Interviewer: The target is a polyketide cyclase/dehydrase/lipid transport protein from Actinomycetes, with the sequence MAVLNIHERSIPAQAEAVGELIDGLAGADDRLWPAPDWPRMRFDGPLAVGASGGHGPVRYQVVQYLPGRWVRFRFSAPRGFHGFHEFTVDPADGGSRLRHTIAMRLRGPARLTWPLAFRRLHDALLEEALDRAVRACGGAVATPARRSPYVRLLRLLVHR

The starting nanobody, numbered sequentially along its chain, is QVQLVESGGGLVQAGGSLRLSCAASGRTSTLRQMGWFRQAQGKEREFVATIGLYLGSKYYTNSVKGRFTISRDDATNTVYLQMNSLKPEDTAIYYCAAAKYFYGGLAYNEKYYDYWGQGTQVTVSS

In silico complex, binder last:
């Protein structure tokens, strides 16, 4: 089962400013990842190719990194996630486009756990992360991301 | 093409404070990151703190967290290191460094910095 999941936001800031958010991931001043409401992103060393870590039950390794522009993580857990997720920054009219992409094939039980649970949590998390990116760059978010009742229930079950 | 000049060093008693300044001149529009390193006599140069020049993202070595604050004045291309609660082990030559790229999680490695100042002596007496 193939998955292509994309979240993106137009941000009224230079690509360098938005790129600074990507480079700050998992660091002490991480302004992109929406912790502590969501499990914090952490790695076993600095954000660099070869670093291993993840957030909560989702584990991955940095496999490509162009500072200020692109970071790609290859999944190592949960079992059955065969692929990657990544952040990219591109210049665009009036600012920049920040994009998060998952491209993977699902094997085994992941064909059920992704659409029923992980995708729902991921979609909520990423829209909150994009809101944080807009605010960190000095913009306003007119319609903040909201968690559905289903997402709120899933979060309780994961945190037990 | 970029020159860095540190100032603000000196002699201070333990528990005291100093504020270091690093003024950048030349082609400063190419810079993305500035930071501080220090070298105690007989030791390797070590990372202290660094700041991103677009969003002000800050990173510190563990031994200075809560005591040192890095900051930048966007109008003057000057980076500061406010050093509080100084200890004798903070005695070192402090170097300003600047990089053409923002290296995020790699910020503690001096090999990623393209430009260096001449250093300023900080001496903390017991």
């Amino acid at each position: 089962m193939a998955v292509l999941n994309i979240h993106e936001r137009s941000i009224p800031a230079q690509a360098e400013a938005v790129g600074e958010l990507i480079d700050g991931l998992a660091g002490a001043d991480d302004r992109l990842w929406p912790a502590p409401d969501w499990p914090r992103m952490r790695f076993d060393g600095p954000l660099a190719v070869g670093a291993s870590g993840g957030h909560g039950p989702v584990r991955y390794q940095v496999v490509q990194y162009l500072p200020g522009r692109w970071v790609r993580f290859r999944f190592s857990a949960p079992r059955g996630f065969h692929g990657f997720h990544e952040f990219t920054v591109d210049p665009a009219d009036g600012g920049s486009r920040l994009r998060h992409t998952i491209a993977m094939r699902l094997r085994g039980p992941a064909r059920l756990t992704w659409p029923l649970a992980f995708r729902r949590l991921h979609d909520a998390l990423l829209e909150e992360a994009l809101d944080r990116a807009v605010r960190a760059c000095g913009g306003a978010v007119a319609t903040p991301a909201r968690r559905s009742p289903y997402v709120r229930l899933l979060r309780l079950l994961v945190h037990r | 093409q970029v020159q860095l000049v540190e100032s603000g060093g000196g002699l201070v008693q333990a528990g005291g404070s100093l504020r270091l300044s690093c003024a950048a001149s030349g082609r400063t529009s190419t810079l993305r990151q500035m930071g501080w390193f220090r070298q105690a006599q007989g030791k390797e140069r070590e990372f202290v703190a660094t700041i991103g020049l677009y969003l002000g993202s800050k990173y510190y070595t563990n031994s200075v967290k809560g005591r040192f604050t890095i900051s930048r004045d966007d109008a003057t291309n000057t980076v500061y290191l406010q050093m509080n609660s100084l200890k004798p082990e903070d005695t070192a030559i402090y170097y300003c460094a600047a990089a053409k790229y923002f290296y995020g999680g790699l910020a503690y490695n001096e090999k990623y910095y393209d430009y260096w100042g001449q250093g300023t002596q900080v001496t903390v007496s017991s």

Designer: All structures and binding outcomes here are computed estimates, and none has been measured.

Interviewer: The first step is Gly56Phe/Tyr108Leu in the nanobody. In CDR2, Gly56 makes a backbone hydrogen bond to the target's Glu20, while Tyr108 in CDR3 rests against the target's Pro46.

Designer: The modelled interaction gets weaker, and no reliable binding arrangement emerges. The loop may need glycine's flexibility, or the Pro46 contact may matter, but the pair cannot be separated. The starting design remains our template, the best design so far.

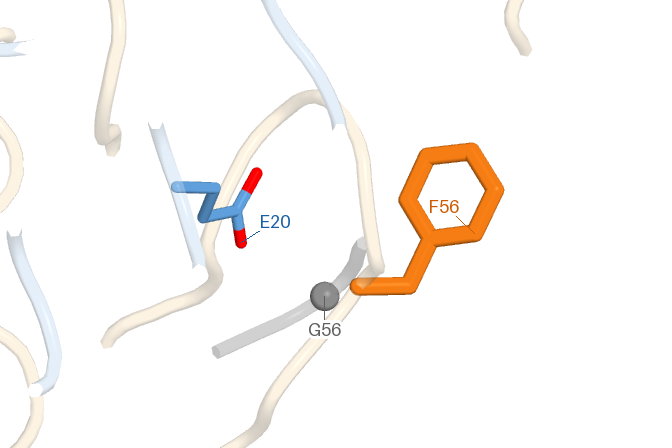
Gly56Phe beside the target's Glu20, with the old side chain gray, the new one orange and target residues blue, as in all the close-ups. Throughout, dashed lines are the polar contacts of just the one model drawn; the discussion ignores those that don't recur across predictions.

Interviewer: What about Tyr101Asn in CDR3? That tyrosine has no consistent contact with the target.

Designer: Predicted affinity is higher, so this becomes the template. Asn101 lies against the target's Pro67. Elsewhere, the binder's Tyr59 gains contact with Ala28 and Asp29, and its Leu106 with Pro46. The smaller side chain may let the loops settle closer.

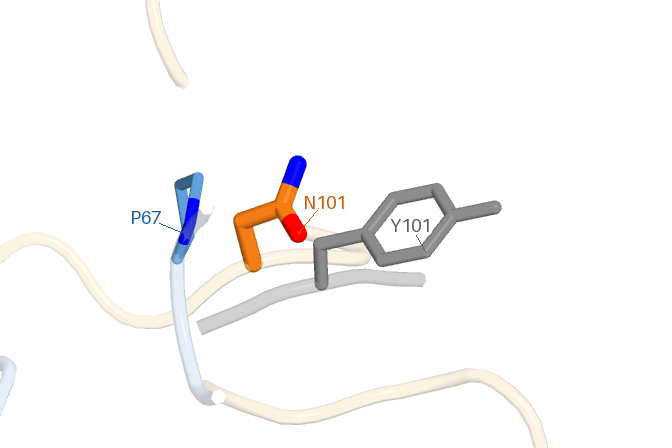
Tyr101Asn with the target's Pro67.

Interviewer: Next is Tyr54Phe/Ser57Leu, both in CDR2. Tyr54 lies against the target's Glu16 and Ala17 and bonds to Glu20 through its backbone. Ser57 hydrogen-bonds to Glu20 through both backbone and side chain.

Designer: The pair is predicted to bind worse and is dropped. Phe54 keeps the old contacts and adds Gln14. Leu57 lies against Glu20, Asp29 and Arg31, but the serine's hydrogen bonds are gone, which may outweigh the added packing.

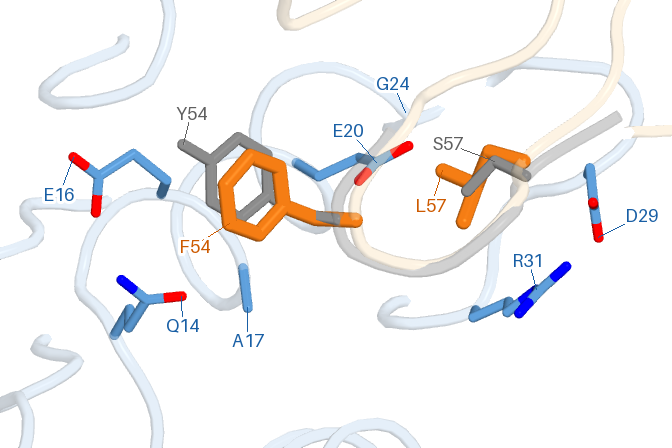
Tyr54Phe/Ser57Leu among the target's Gln14, Glu16, Ala17, Glu20, Asp29 and Arg31.

Interviewer: And Ser57Arg/Asn101Tyr? That replaces the serine bonded to Glu20 and the asparagine touching Pro67.

Designer: The calculation strongly disfavors it and finds no dependable pose, so the template stands. The starting design has a pose with Tyr101, which casts suspicion on the arginine. Although acidic residues are nearby, it may crowd the site or repel the target's Arg31.

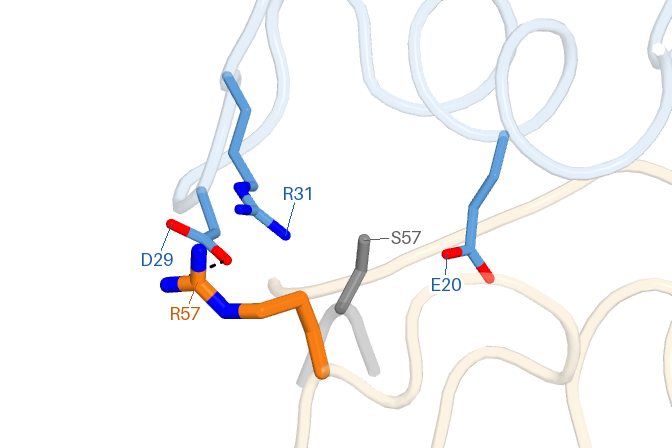
Ser57Arg near the target's Glu20, Asp29 and Arg31.

Interviewer: Then comes Tyr54Val/Tyr103His. Tyr54 covers the target's Glu16 and Ala17, while Tyr103 in CDR3 only grazes Pro67.

Designer: Predicted affinity is much lower, the complex cannot be placed with confidence, and neither mutation is kept. A short, branched valine may cover the target's helix less well than a ring, though the histidine could also be responsible.

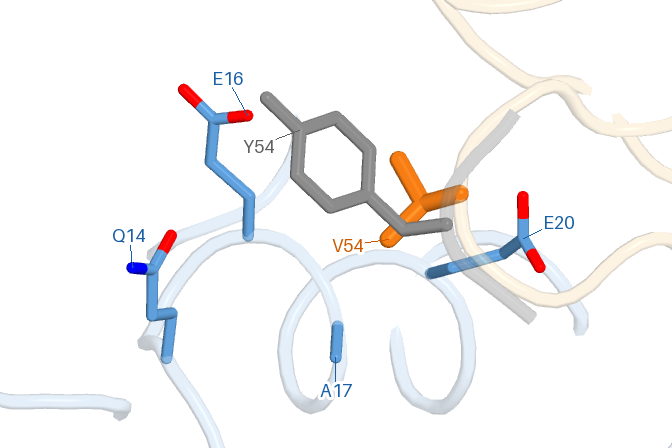
Tyr54Val beside the target's Gln14, Glu16, Ala17 and Glu20.

Interviewer: How does Gln33Ser/Tyr54Phe fare? Gln33, in CDR1, has no regular target contact, and Tyr54 still sits on Glu16 and Ala17.

Designer: The modelled interaction gets stronger, and both mutations enter the template. Phe54 again adds Gln14 and keeps the backbone bond to Glu20, so the tyrosine hydroxyl appears dispensable. Ser33 makes no steady contact either, so any effect it has is probably indirect. This step alone cannot divide the credit.

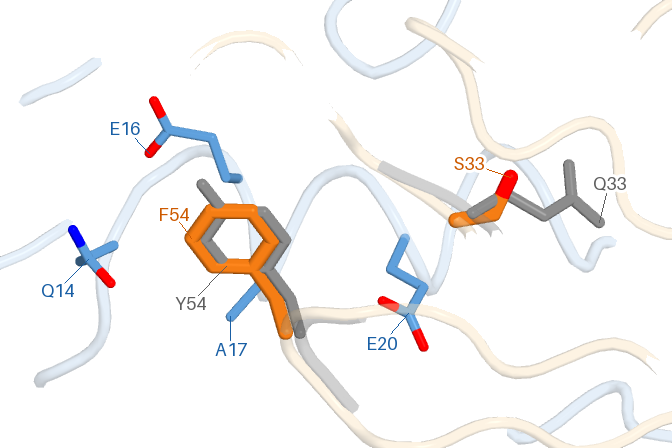
Gln33Ser/Tyr54Phe with the target's Gln14, Glu16, Ala17 and Glu20.

Interviewer: Now Gly104Ser, in CDR3, where the glycine just brushes the target's Asp23.

Designer: Predicted affinity is essentially unchanged, and the template keeps glycine. Ser104 hydrogen-bonds to the backbone of Asp23, and the binder's Ser57 gains a bond to Arg31. New hydrogen bonds may simply replace ones made with water, leaving little net gain.

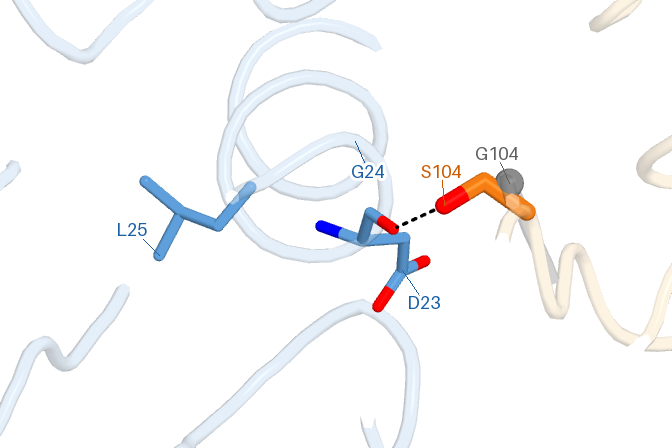
Gly104Ser beside the target's Asp23, Gly24 and Leu25.

Interviewer: What happens with Ser57Leu by itself? The serine touches the target's Glu20 and bonds to it through backbone and side chain.

Designer: This time it is favored by the calculation, and it is carried forward. Leu57 retains the backbone bond and packs against Glu20, Asp29 and Arg31, plausibly using the nonpolar stretches of those charged side chains. The binder's Gly56 gains a backbone bond to Arg31, although its Lys58 now sits near that like charge.

This design differs from the disfavored Tyr54Phe/Ser57Leu variant only by Gln33Ser. So Ser33 seems to help in this setting, perhaps by letting CDR2 seat differently.

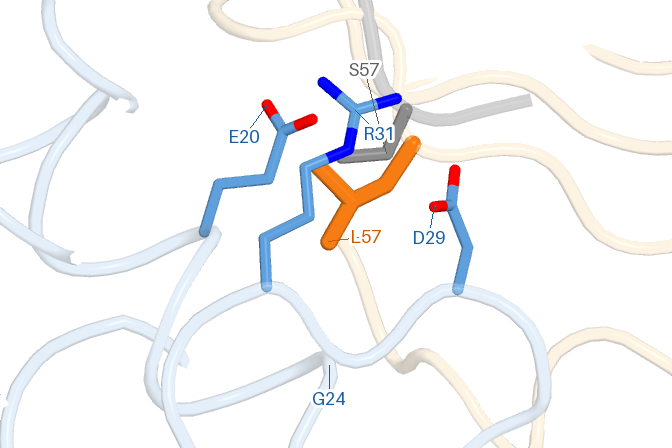
Ser57Leu among the target's Glu20, Gly24, Asp29 and Arg31.

Interviewer: Take Gly52Asp. This CDR2 glycine makes only glancing contact with the target's Glu20.

Designer: It is predicted to bind far worse, with no trustworthy pose, so glycine stays. Aspartate would probably add bulk where there is little room and put a negative charge beside Glu20.

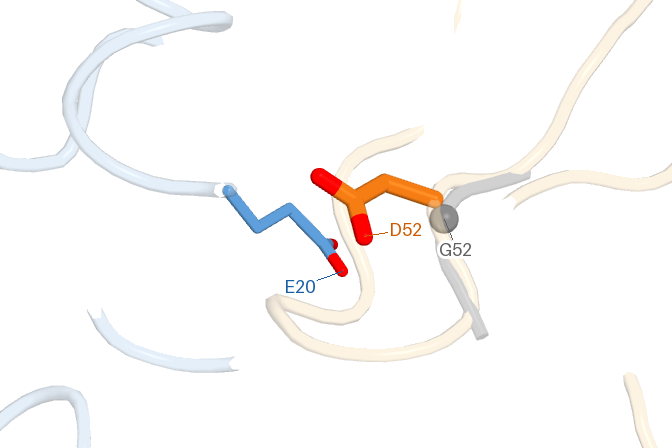
Gly52Asp near the target's Glu20, with the variant overlaid on the earlier design's pose.

Interviewer: And Phe102Pro/Tyr103His, in CDR3? Phe102 rests on the target's Glu20, and Tyr103 on Pro67.

Designer: That is computed to be unfavorable, and the template is unchanged. Pro102 contacts Pro67 and Gly68 instead of Glu20, and His103 hardly reaches Pro67. The binder also loses the contacts of Phe54 with Gln14, Tyr59 with Gly27 and Asn101 with Pro67. Removing the large rings and stiffening the backbone may together shift the loop.

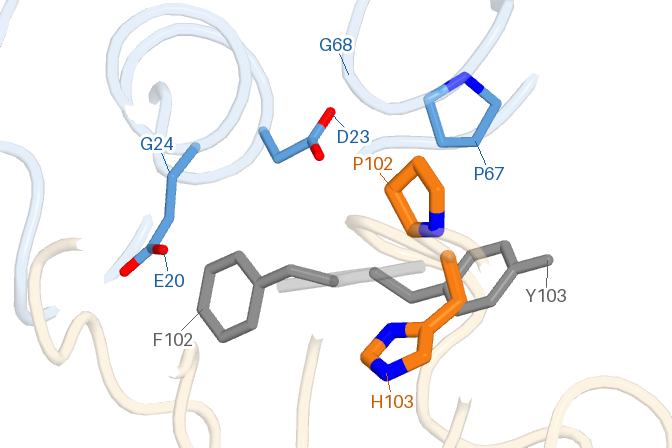
Phe102Pro/Tyr103His with the target's Glu20, Asp23, Pro67 and Gly68.

Interviewer: What about Tyr59Lys? This CDR2 tyrosine lies against Gly27 in a target loop.

Designer: The modelled interaction weakens, so tyrosine is retained. Lys59 finds no stable partner, while the binder's Asn101 loses Pro67 and its Leu106 loses Pro46. A flat ring probably suits the exposed backbone around a glycine better than a flexible, charged chain does.

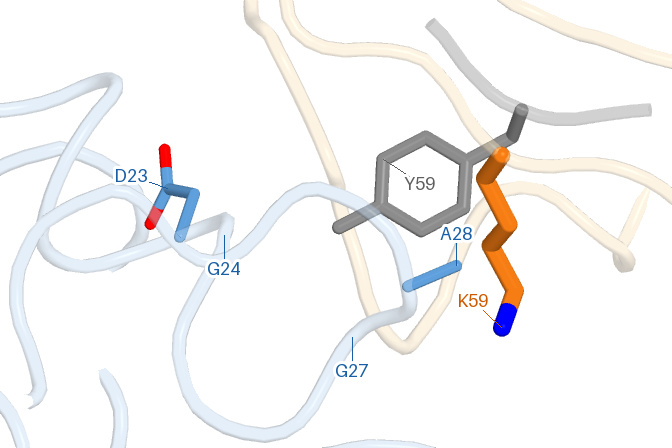
Tyr59Lys near the target's Asp23, Gly24, Gly27 and Ala28.

Interviewer: Next is Ala99Ser/Leu106Ser, both in CDR3. Ala99 has no lasting target contact, and Leu106 sits against the target's Pro46 and Ala48.

Designer: This pair is predicted to bind better and joins the template. Ser106 trades the packing for a hydrogen bond to the backbone of Leu47, and the binder's Tyr59 gains one to the backbone of Gly24. A small polar group may suit that exposed loop around Leu47. Ser99 has no steady contact, but an indirect contribution cannot be excluded.

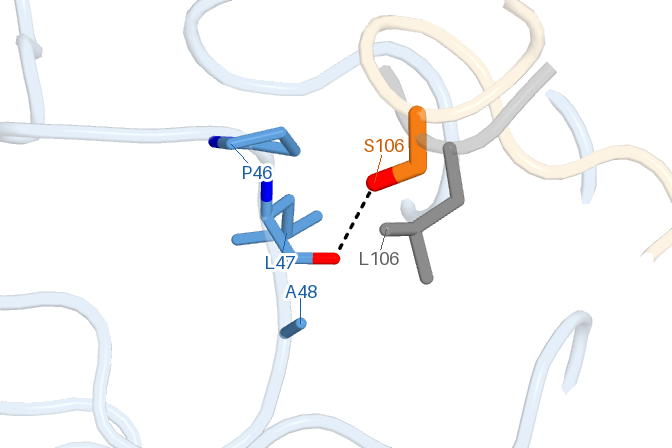
Leu106Ser beside the target's Pro46, Leu47 and Ala48.

Interviewer: How about Phe102Lys? The ring currently lies across the target's Glu20 and Asp23.

Designer: Predicted affinity is far lower, and phenylalanine stays. Lys102 pairs with neither acid and only skims Pro67. The binder's Tyr59 picks up Gly24 and its Gly105 bonds to Tyr65, but Phe54 loses Gln14 and Tyr59 loses Ala28. This acidic patch seems to reward a ring's packing more than an opposite charge.

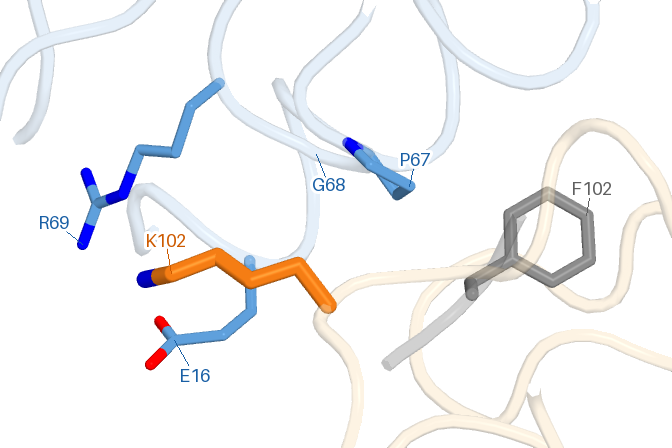
Phe102Lys near the target's Glu16, Pro67, Gly68 and Arg69, with the earlier binder overlaid on the new pose.

Interviewer: Then Leu57Ser/Asn101Tyr restores two starting residues. Leu57 touches the target's Glu20, Asp29 and Arg31, and Asn101 touches Pro67.

Designer: The calculation disfavors the reversal, so the template holds. Ser57 hydrogen-bonds to Glu20 and Arg31, but the Asp29 contact goes, as do the bonds from the binder's Gly56 to Arg31 and Tyr59 to Gly24. Leucine's packing may help hold CDR2 in place. Tyr101 also touches Pro67 here, so that contact alone does not explain the earlier preference for asparagine.

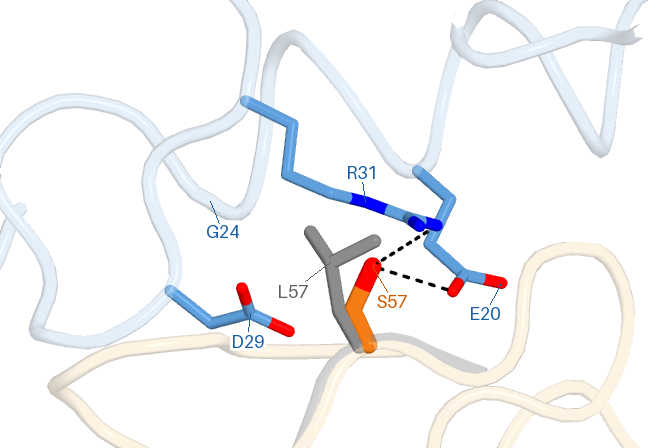
Leu57Ser among the target's Glu20, Gly24, Asp29 and Arg31.

Interviewer: What of Gly52Lys/Leu57Asp? Gly52 is at the edge of the target's Glu20, while Leu57 packs against Glu20, Asp29 and Arg31.

Designer: The modelled interaction gets much weaker, no convincing pose is found, and both are discarded. Asp57 would face the acidic Glu20 and Asp29. Position 52 has now appeared in strongly disfavored variants with either charge, which fits a shortage of space, though Lys52 is not tested alone.

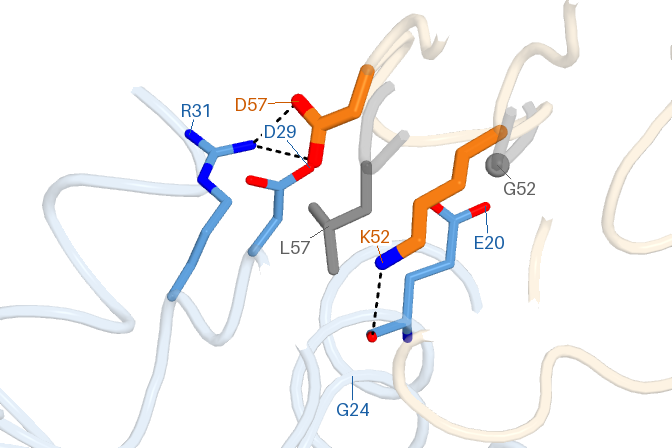
Gly52Lys/Leu57Asp near the target's Glu20, Gly24, Asp29 and Arg31.

Interviewer: And Lys58Ser/Phe102Tyr? Lys58 makes a backbone bond to the target's Asp29 and sits near the positive Arg31. Phe102 rests on Glu20 and Asp23.

Designer: It is computed to be very unfavorable and is not adopted. Ser58 keeps the backbone bond and removes the like-charge pairing, and Tyr102 keeps the ring's contacts. The binder's Gly56 loses its bond to Arg31, but the contacts do not readily explain so large a drop or show which mutation causes it.

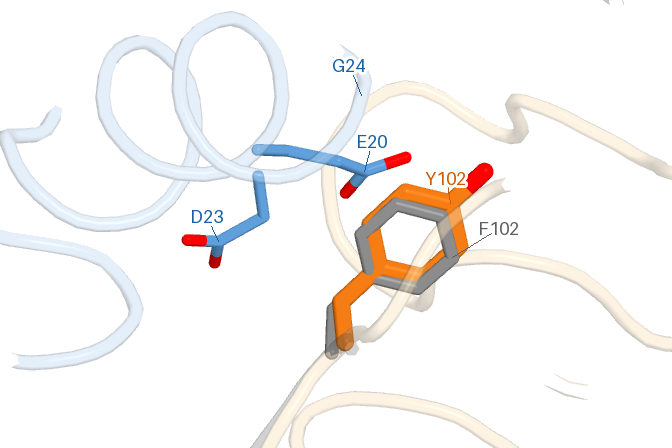
Phe102Tyr beside the target's Glu20, Asp23 and Gly24.

Interviewer: Which design is best overall?

Designer: The template carrying Gln33Ser/Tyr54Phe/Ser57Leu/Ala99Ser/Tyr101Asn/Leu106Ser. It is predicted to bind far better than the start, with a confidently modelled interface. Its sequence is QVQLVESGGGLVQAGGSLRLSCAASGRTSTLRSMGWFRQAQGKEREFVATIGLFLGLKYYTNSVKGRFTISRDDATNTVYLQMNSLKPEDTAIYYCAASKNFYGGSAYNEKYYDYWGQGTQVTVSS

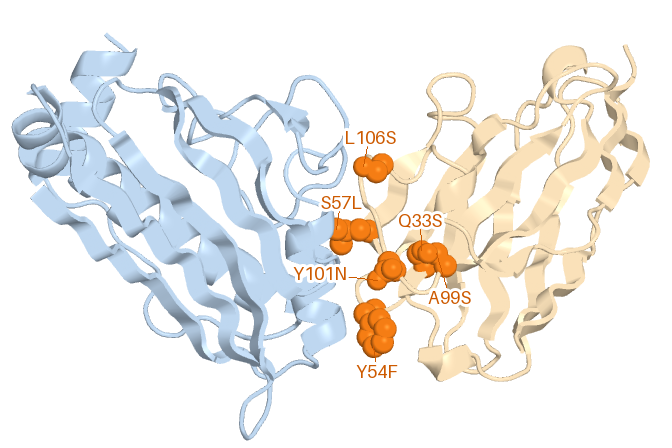
The whole final complex, with the target pale blue, the binder pale orange and side chains that differ from the start shown as orange spheres.

Interviewer: So what does this target want from a binder?

Designer: The predictions favor a binder centred on the target's Glu20, with backbone hydrogen bonds from binder positions 54 to 57 and nonpolar side chains around it. Phe54 covers Gln14, Glu16 and Ala17, Leu55 reaches Leu21 and Cys137, Leu57 lies against Asp29 and Arg31, and Phe102 spans Glu20 and Asp23. The binder's Arg32, never varied, adds a salt bridge to Glu16.

Around that core, the best design has the Tyr59 ring on the target's Gly27 and Ala28, Asn101 and Tyr103 at Pro67, and Ser106 bonded to the Leu47 backbone. The predictions also favor serine at 33 and keeping Gly52, Gly56 and Lys58, although the latter two only change alongside other mutations. They disfavor aspartate at 52, lysine at 59 or 102, and the variants with a charge at 57. Acidic as this site is, the calculation prefers close packing and backbone bonds to the added charges tried here.